# Substitutions in a minibinder against a clostridial single-stranded DNA-binding protein

The target was a single-stranded DNA-binding protein from Clostridia.

Target sequence: MNKVILMGRLTKDPELRYTNVNNIPVCRFTLAVDRRFQRQGEERQADFIPIVAWDKLAEFCSKYFIKGQQVAVTGRLQLRTWDDNEGKRHYVTEVIAEEAYFADSKRESGTDNISDNYVAENDDSDSDIDDELPF

Starting minibinder: GEIESVELDGNRTIIYFTKDGKPTVVELEENFKDVVAFADPEDPDVFVIYARDKDNNKYTYSVRV

Predicted starting complex, target first:
Amino acid sequence: MNKVILMGRLTKDPELRYTNVNNIPVCRFTLAVDRRFQRQGEERQADFIPIVAWDKLAEFCSKYFIKGQQVAVTGRLQLRTWDDNEGKRHYVTEVIAEEAYFADSKRESGTDNISDNYVAENDDSDSDIDDELPF
Amino acid sequence: GEIESVELDGNRTIIYFTKDGKPTVVELEENFKDVVAFADPEDPDVFVIYARDKDNNKYTYSVRV
Repeated sequence: MNKVILMGRLTKDPELRYTNVNNIPVCRFTLAVDRRFQRQGEERQADFIPIVAWDKLAEFCSKYFIKGQQVAVTGRLQLRTWDDNEGKRHYVTEVIAEEAYFADSKRESGTDNISDNYVAENDDSDSDIDDELPF
Repeated sequence: GEIESVELDGNRTIIYFTKDGKPTVVELEENFKDVVAFADPEDPDVFVIYARDKDNNKYTYSVRV
């Protein structure tokens, strides 16, 4: 069994590209995932996790996710090593996304209803929040 | 560097790059019908290649150009 569940913010806008023959959509972005513990006076620390999405999920991520947005991603962890032509060994960790959700919290409004400043973030994926956020 | 084109040649996938105005060729030892490449955001000389075979198996490669 190989499953990861991440919540973090996009470091940049997603990059969408299509494969050369069948035009399969592929989307890449990086999540900044904050570490749980932070003492007063310490620098904030985050892990930067590369995410790749394929097919319909790629199009969803590229269309609806933007830099700085908080999202949740479930997927499979992929680890690999490779040696470059200079003899240096590289270790790469990447998540192949299976599900993706908005995870932004609403702020600003004094009302108890849908008090989200990001009404647009609650479009298609908002109806699925219960499916996407609880792990 | 920029990706110029991607070709399939027998049991290989051949990727043509331009780096600093110089053409560079990278070969993958498997025949993939569908490929796409992204520049590594941390290293401009590195590309990450995503491929899918006829059975929809997903592959990832890194290359330095």

All structures and binding effects described here were computed, and would need to be confirmed by experiment.

1. Within the binder, the D34Q and R52W substitutions greatly decreased predicted affinity for the target. Binder D34, on strand 4, had hydrogen-bonded to target T19, N22 and the loop backbone at V21 and N22. Binder R52, on strand 5, had rested against target I24 and W54 and formed a salt bridge with D55. The variant could not be placed reliably, so the cause remained unresolved. The starting design stayed the current lead.

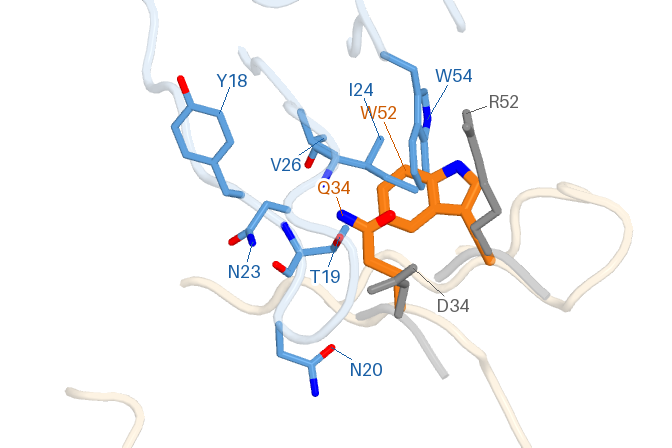
D34Q and R52W are overlaid on the earlier pose near target T19, N20, I24 and W54, with old side chains gray, new ones orange and target residues blue. Throughout, dashed lines are the polar contacts of just the one model drawn; the description keeps to bonds found in a majority of the models.

2. The predicted binding outcome for D34N with Y61I, compared with the current lead, was a loss. Binder N34 kept the hydrogen bond to the backbone of target V21 but lost those to T19 and N22. Asparagine replaces an acceptor oxygen with a donor group, which probably suited this loop less well. Binder position 61 only grazed target R80 as either residue, while binder R64 lost its salt bridge to target D84.

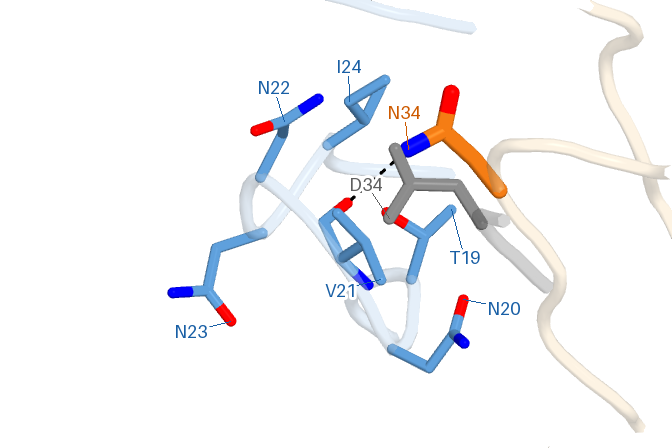
D34N is shown beside target residues T19 through I24.

3. For the variant carrying A37V and T60S, computed affinity increased relative to the current lead. On strand 6, binder T60 had simply leaned against target R80, whereas S60 also hydrogen-bonded to target R80 and E94. Binder position 37 kept its backbone hydrogen bond to target R17. The unbranched serine may have oriented its hydroxyl more freely, although neither substitution was isolated. Both were carried forward.

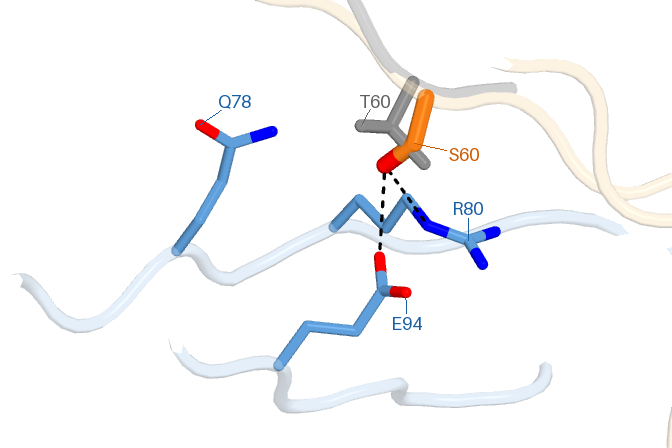
T60S is shown with target Q78, R80 and E94.

4. With K33Y and S62Q, predicted binding weakened. Binder S62, on strand 6, had hydrogen-bonded to target R80 and touched W82. Glutamine contacted both but made no such bond, perhaps because its polar group reached too far. Binder position 33 stayed at the fringe of target N20 and V21. The current lead was retained.

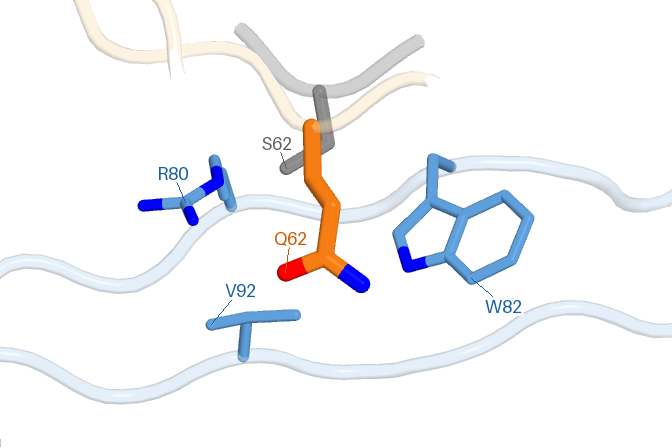
S62Q is shown with target R80, W82 and V92.

5. Binding was modelled for E2L with F38D, which hurt it severely. Binder F38, on strand 4, had covered target E15, R17, V26 and R28. Aspartate formed salt bridges with both arginines, but left V26 and brought a negative charge close to E15. Repulsion and the cost of desolvating a carboxylate may have outweighed the new pairings. Binder position 2 lost its marginal contact with target R17.

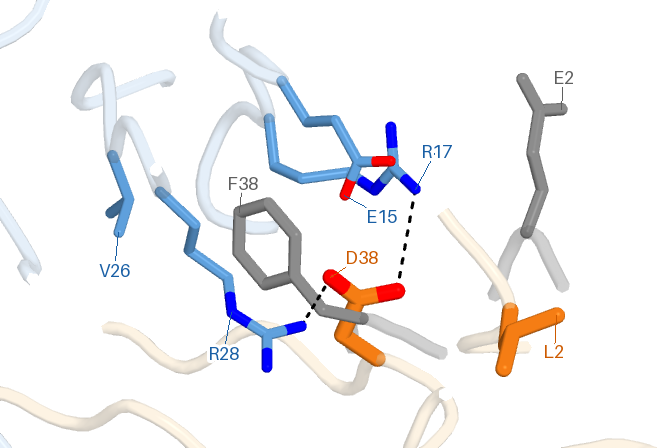
F38D and E2L are shown with target E15, R17, V26 and R28.

6. The affinity prediction for N31L with D43Y was an improvement over the current lead. Both sites lay in binder loops that had made no persistent contact through these residues. Binder L31 still made none, but Y43 reached target W82, plausibly giving the indole an aromatic partner. Binder R64 also gained a hydrogen bond to the backbone of target D83, while binder S60 lost its bond to target E94. Both substitutions were kept, their separate contributions unknown.

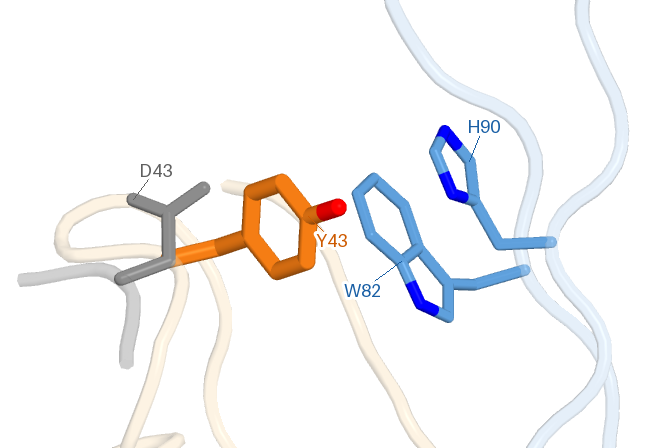
D43Y is shown with target W82 and H90.

7. Within the binder, Y50K and A51M sharply decreased predicted affinity. Binder Y50, on strand 5, had nestled among target V26, R28, V52, W54 and E94, hydrogen-bonding to E94, whereas binder A51 had only brushed W54. No dependable pose emerged for the variant. Removal of the broad aromatic ring was a plausible cause, but there were no new contacts to check this against.

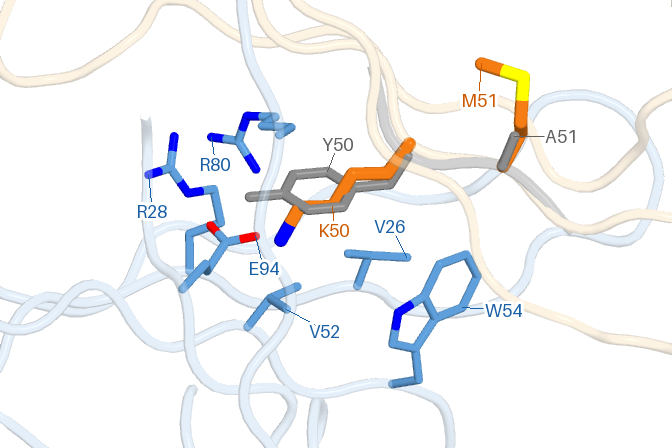
Y50K and A51M are overlaid on the earlier pose near target V26, R28, V52, W54 and E94.

8. Against the current lead, the computed binding outcome for F38L with A51R was a loss. Binder L38 still touched target R17 and R28 but no longer reached E15 or V26, and binder R51 remained peripheral to target W54. Binder V37 lost its backbone bond to target R17, and binder Y50 drew away from target R28 and E94, suggesting that the fit had loosened beyond the substituted sites.

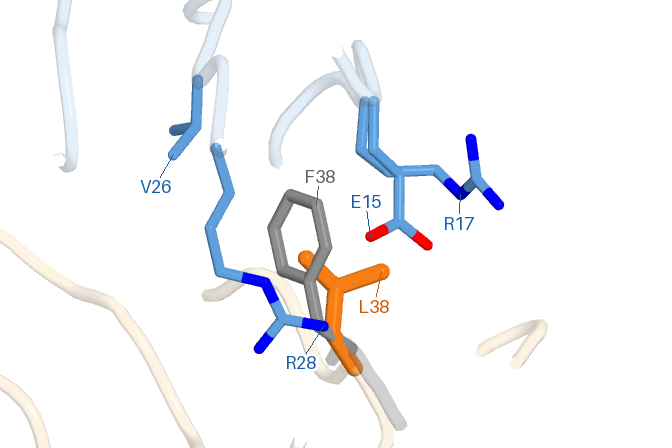
F38L is shown with target E15, R17, V26 and R28.

9. For the variant carrying F38N and K58D, predicted affinity roughly matched that of the current lead. Binder N38 retained contact only with target R28. On strand 6, binder D58 stayed against target W54 and added a salt bridge to R76 and a further hydrogen bond to Q78. These gains may have offset the reduced coverage at position 38, although both substitutions could also have been nearly neutral. Neither was adopted.

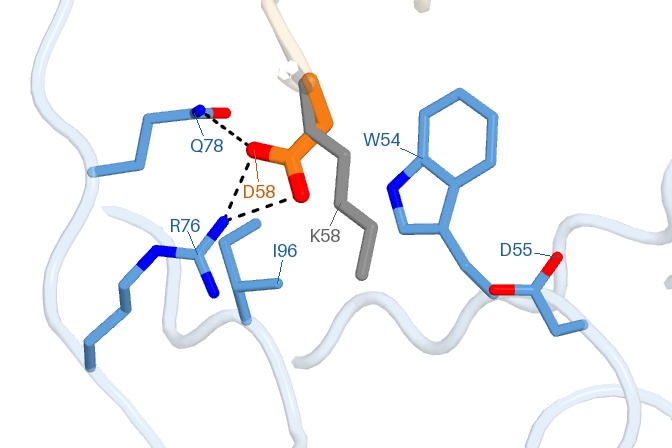
K58D is shown with target W54, R76 and Q78.

10. With Y50W and A51L, modelled binding weakened. Binder W50 contacted target V52, W54, E94 and I96, but gave up V26, R28 and the hydrogen bond to E94. Binder L51 hardly engaged the target, and binder S60 lost its hydrogen bond to target R80. An aromatic ring alone therefore seemed insufficient at position 50, where tyrosine's shape and hydroxyl probably both mattered.

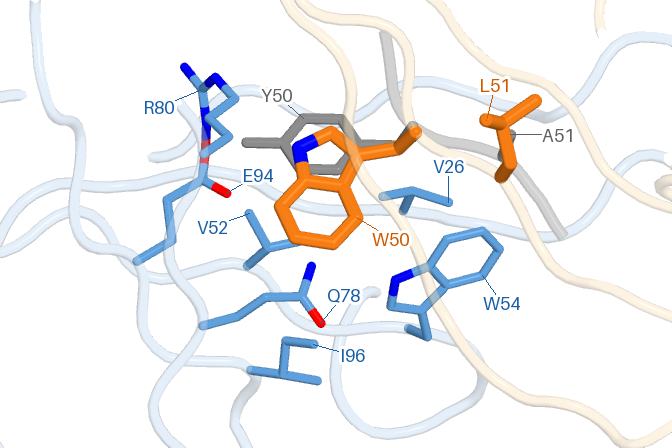
Y50W and A51L are shown with target V52, W54, E94 and I96.

11. Binding was computed for the reversions V37A and Y43D, which hurt it. Binder position 37 kept its backbone bond to target R17, but binder D43 no longer reached target W82, and the bond from binder R64 to target D83 disappeared. This mirrored step 6 and supported a role for the tyrosine, though a contribution from the valine could not be excluded. The current lead kept both V37 and Y43.

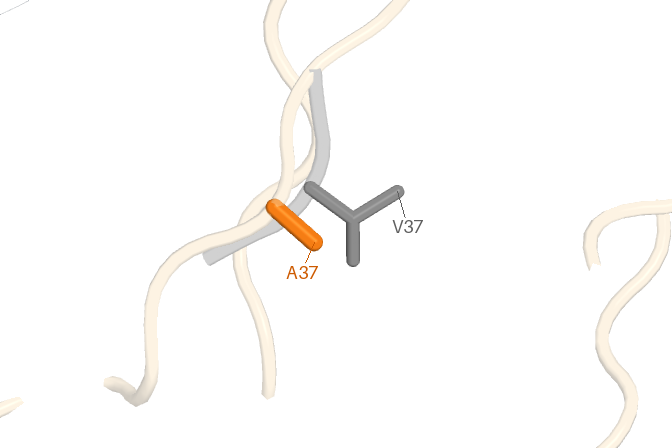
V37A is shown with no target residue near enough to be drawn.

12. The affinity prediction for Y50E with R52E was a steep decline from the current lead. Binder E50 formed a salt bridge with target R28 but sat close to target E94, the tyrosine's former hydrogen-bond partner. At binder position 52, the salt bridge to target D55 became a meeting of two acids. Repulsion at both sites, together with loss of the ring, probably outweighed the new attraction.

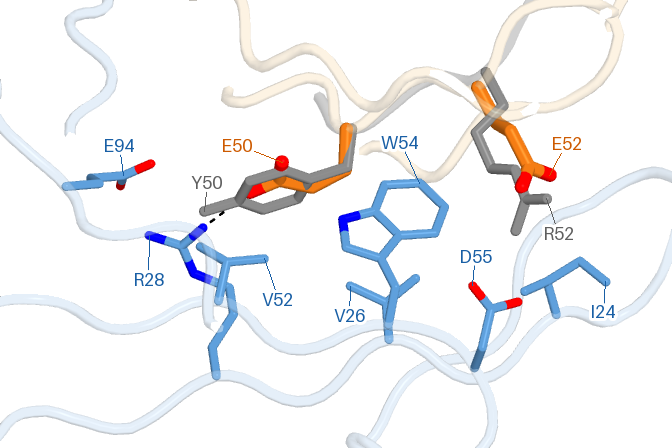
Y50E and R52E are shown with target R28, W54, D55 and E94.

13. Within the binder, V35Q and A51F decreased computed affinity. Position 35, on strand 4, bonded to target N20 through its backbone and continued to do so, while binder F51 only skimmed target W54. Nearby, binder D34 lost close packing with target T19, and binder V37 lost its bond to target R17. Contacts at the substituted sites did not explain the result.

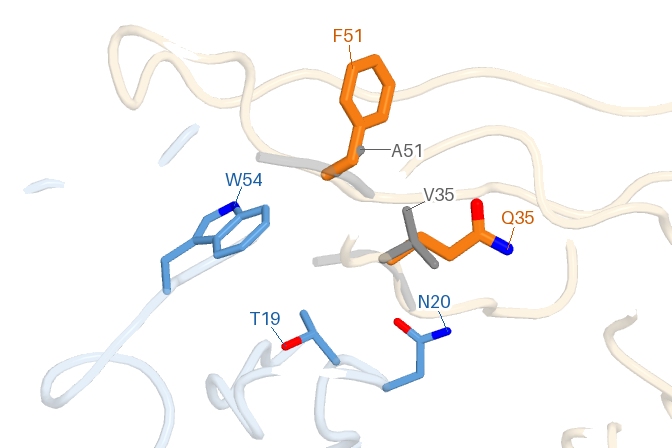
V35Q and A51F are shown with target T19, N20 and W54.

14. The predicted binding outcome for F47L with R52L, compared with the current lead, was a gain. Binder L52 stayed against target W54 while giving up contact with I24 and the salt bridge to D55. A compact hydrophobic side chain may have suited the indole better, and exposed salt bridges often contribute little. Binder position 47, also on strand 5, had no lasting target contact but could have acted through the fold. Both substitutions were carried forward.

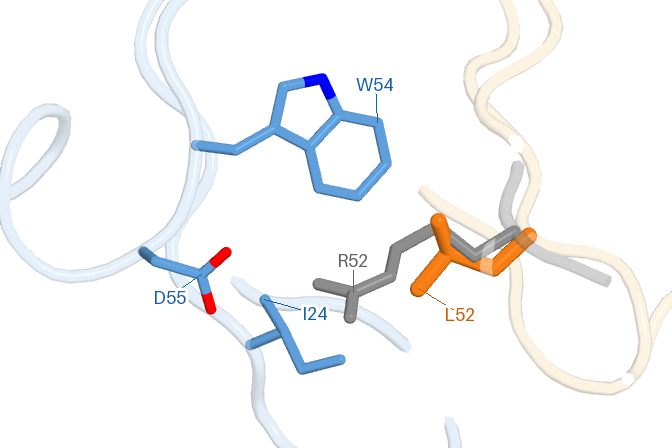
R52L is shown with target I24, W54 and D55.

15. For the variant carrying K33L and S60M, modelled affinity fell far below that of the current lead. Binder S60 had hydrogen-bonded to target Q78 and R80. Methionine lay against both, and against target E94, without those bonds, probably covering polar groups while leaving them unsatisfied. Binder position 33 remained in only glancing contact with target V21.

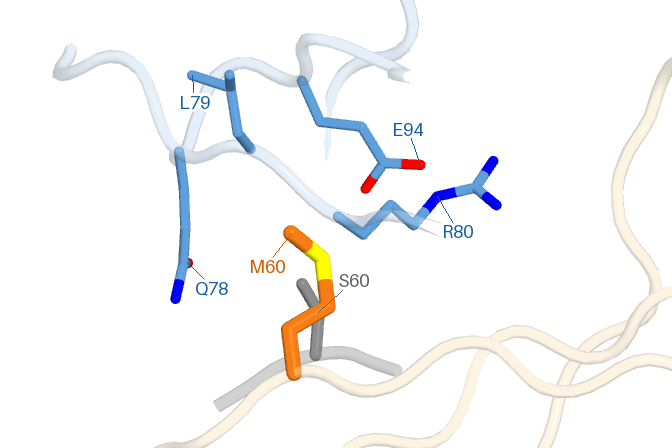
S60M is shown with target Q78, R80 and E94.

16. With L52M and S60R, predicted binding weakened greatly, and the binder shifted on the target. Binder R60 lost the serine's hydrogen bonds to target Q78 and R80, bonding instead to the target backbone at T81 and the terminal F135. Binder M52 left target W54 for F135, and binder Y43 separated from target W82. As in step 15, a long side chain appeared ill suited to position 60, although its effect was not isolated.

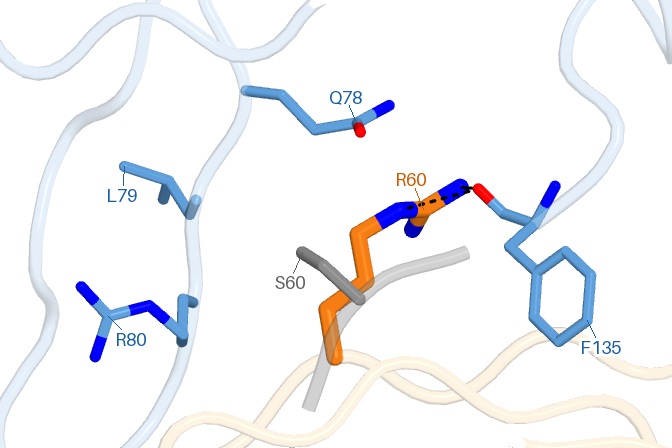
S60R is shown with target Q78, R80 and F135.

17. Binding was modelled for V6M with Y59H, which neither helped nor hurt it appreciably. On strand 1, binder V6 had lightly touched target N20, and methionine settled against target V21. Binder position 59 stayed marginal to target Q78. The added contact at the rim of the interface apparently offered little, and the current lead was unchanged.

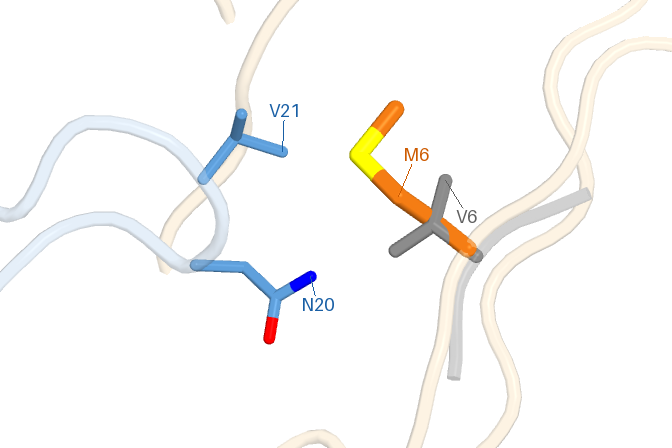
V6M is shown with target N20 and V21.

18. The affinity prediction for D34S with Y50I was a large decline from the current lead. Of the aspartate's hydrogen bonds, binder S34 kept only that to the backbone of target V21. Binder I50 fitted against target V26, R28, V52 and W54 but could not reproduce the tyrosine's hydrogen bonds to R28 and E94. Hydrophobic contact apparently did not replace these polar interactions, though the two sites' shares could not be separated.

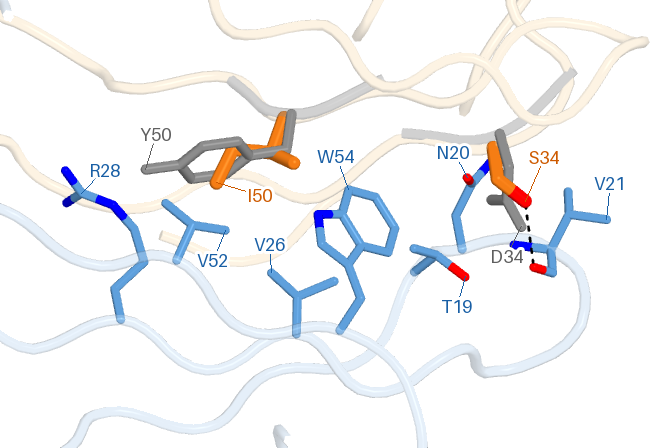
Y50I and D34S are shown with target T19, V21, R28, V52 and W54.

The best design overall came from step 14 and carried N31L, A37V, D43Y, F47L, R52L and T60S. It was predicted to bind far better than the starting design, and its interface was modelled with confidence.

Final minibinder: GEIESVELDGNRTIIYFTKDGKPTVVELEELFKDVVVFADPEYPDVLVIYALDKDNNKYSYSVRV

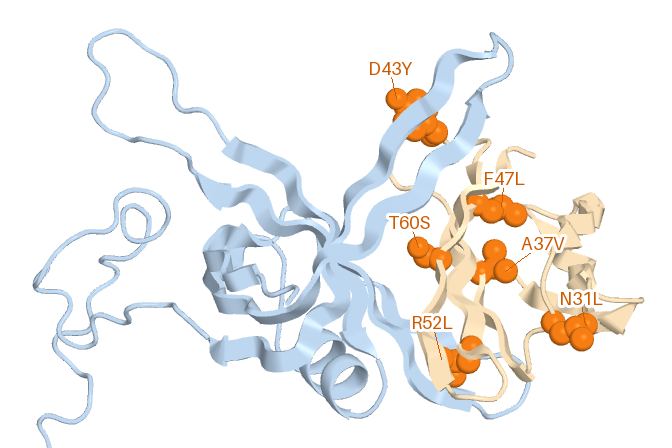
The final complex is shown with the target pale blue, the binder pale orange and side chains that differ from the start as orange spheres.

For this target, the predictions favored a binder sheet that combined short hydrogen-bonding side chains with aromatic rings. On strand 4, they favored aspartate at position 34 to engage the target's T19 to N22 segment, supported by backbone bonds from binder positions 35 and 37. Phenylalanine at 38 spanned target E15, R17, V26 and R28, although asparagine was tolerated alongside K58D. On strand 5, they favored tyrosine at 50, whose ring met target V52 and W54 while its hydroxyl bonded to R28 and E94. On strand 6, they favored serines at 60 and 62 facing target R80. The preferred design also met the target's tryptophans with binder L52 at W54 and binder Y43 at W82.

The predictions disfavored variants that replaced binder D34 or Y50, put long side chains at binder positions 60 or 62, or placed acids beside target E15, D55 or E94, even when new salt bridges formed. Every variant that enlarged binder A51 also fared worse. Because substitutions were always made in pairs, these preferences for individual positions remained inferences.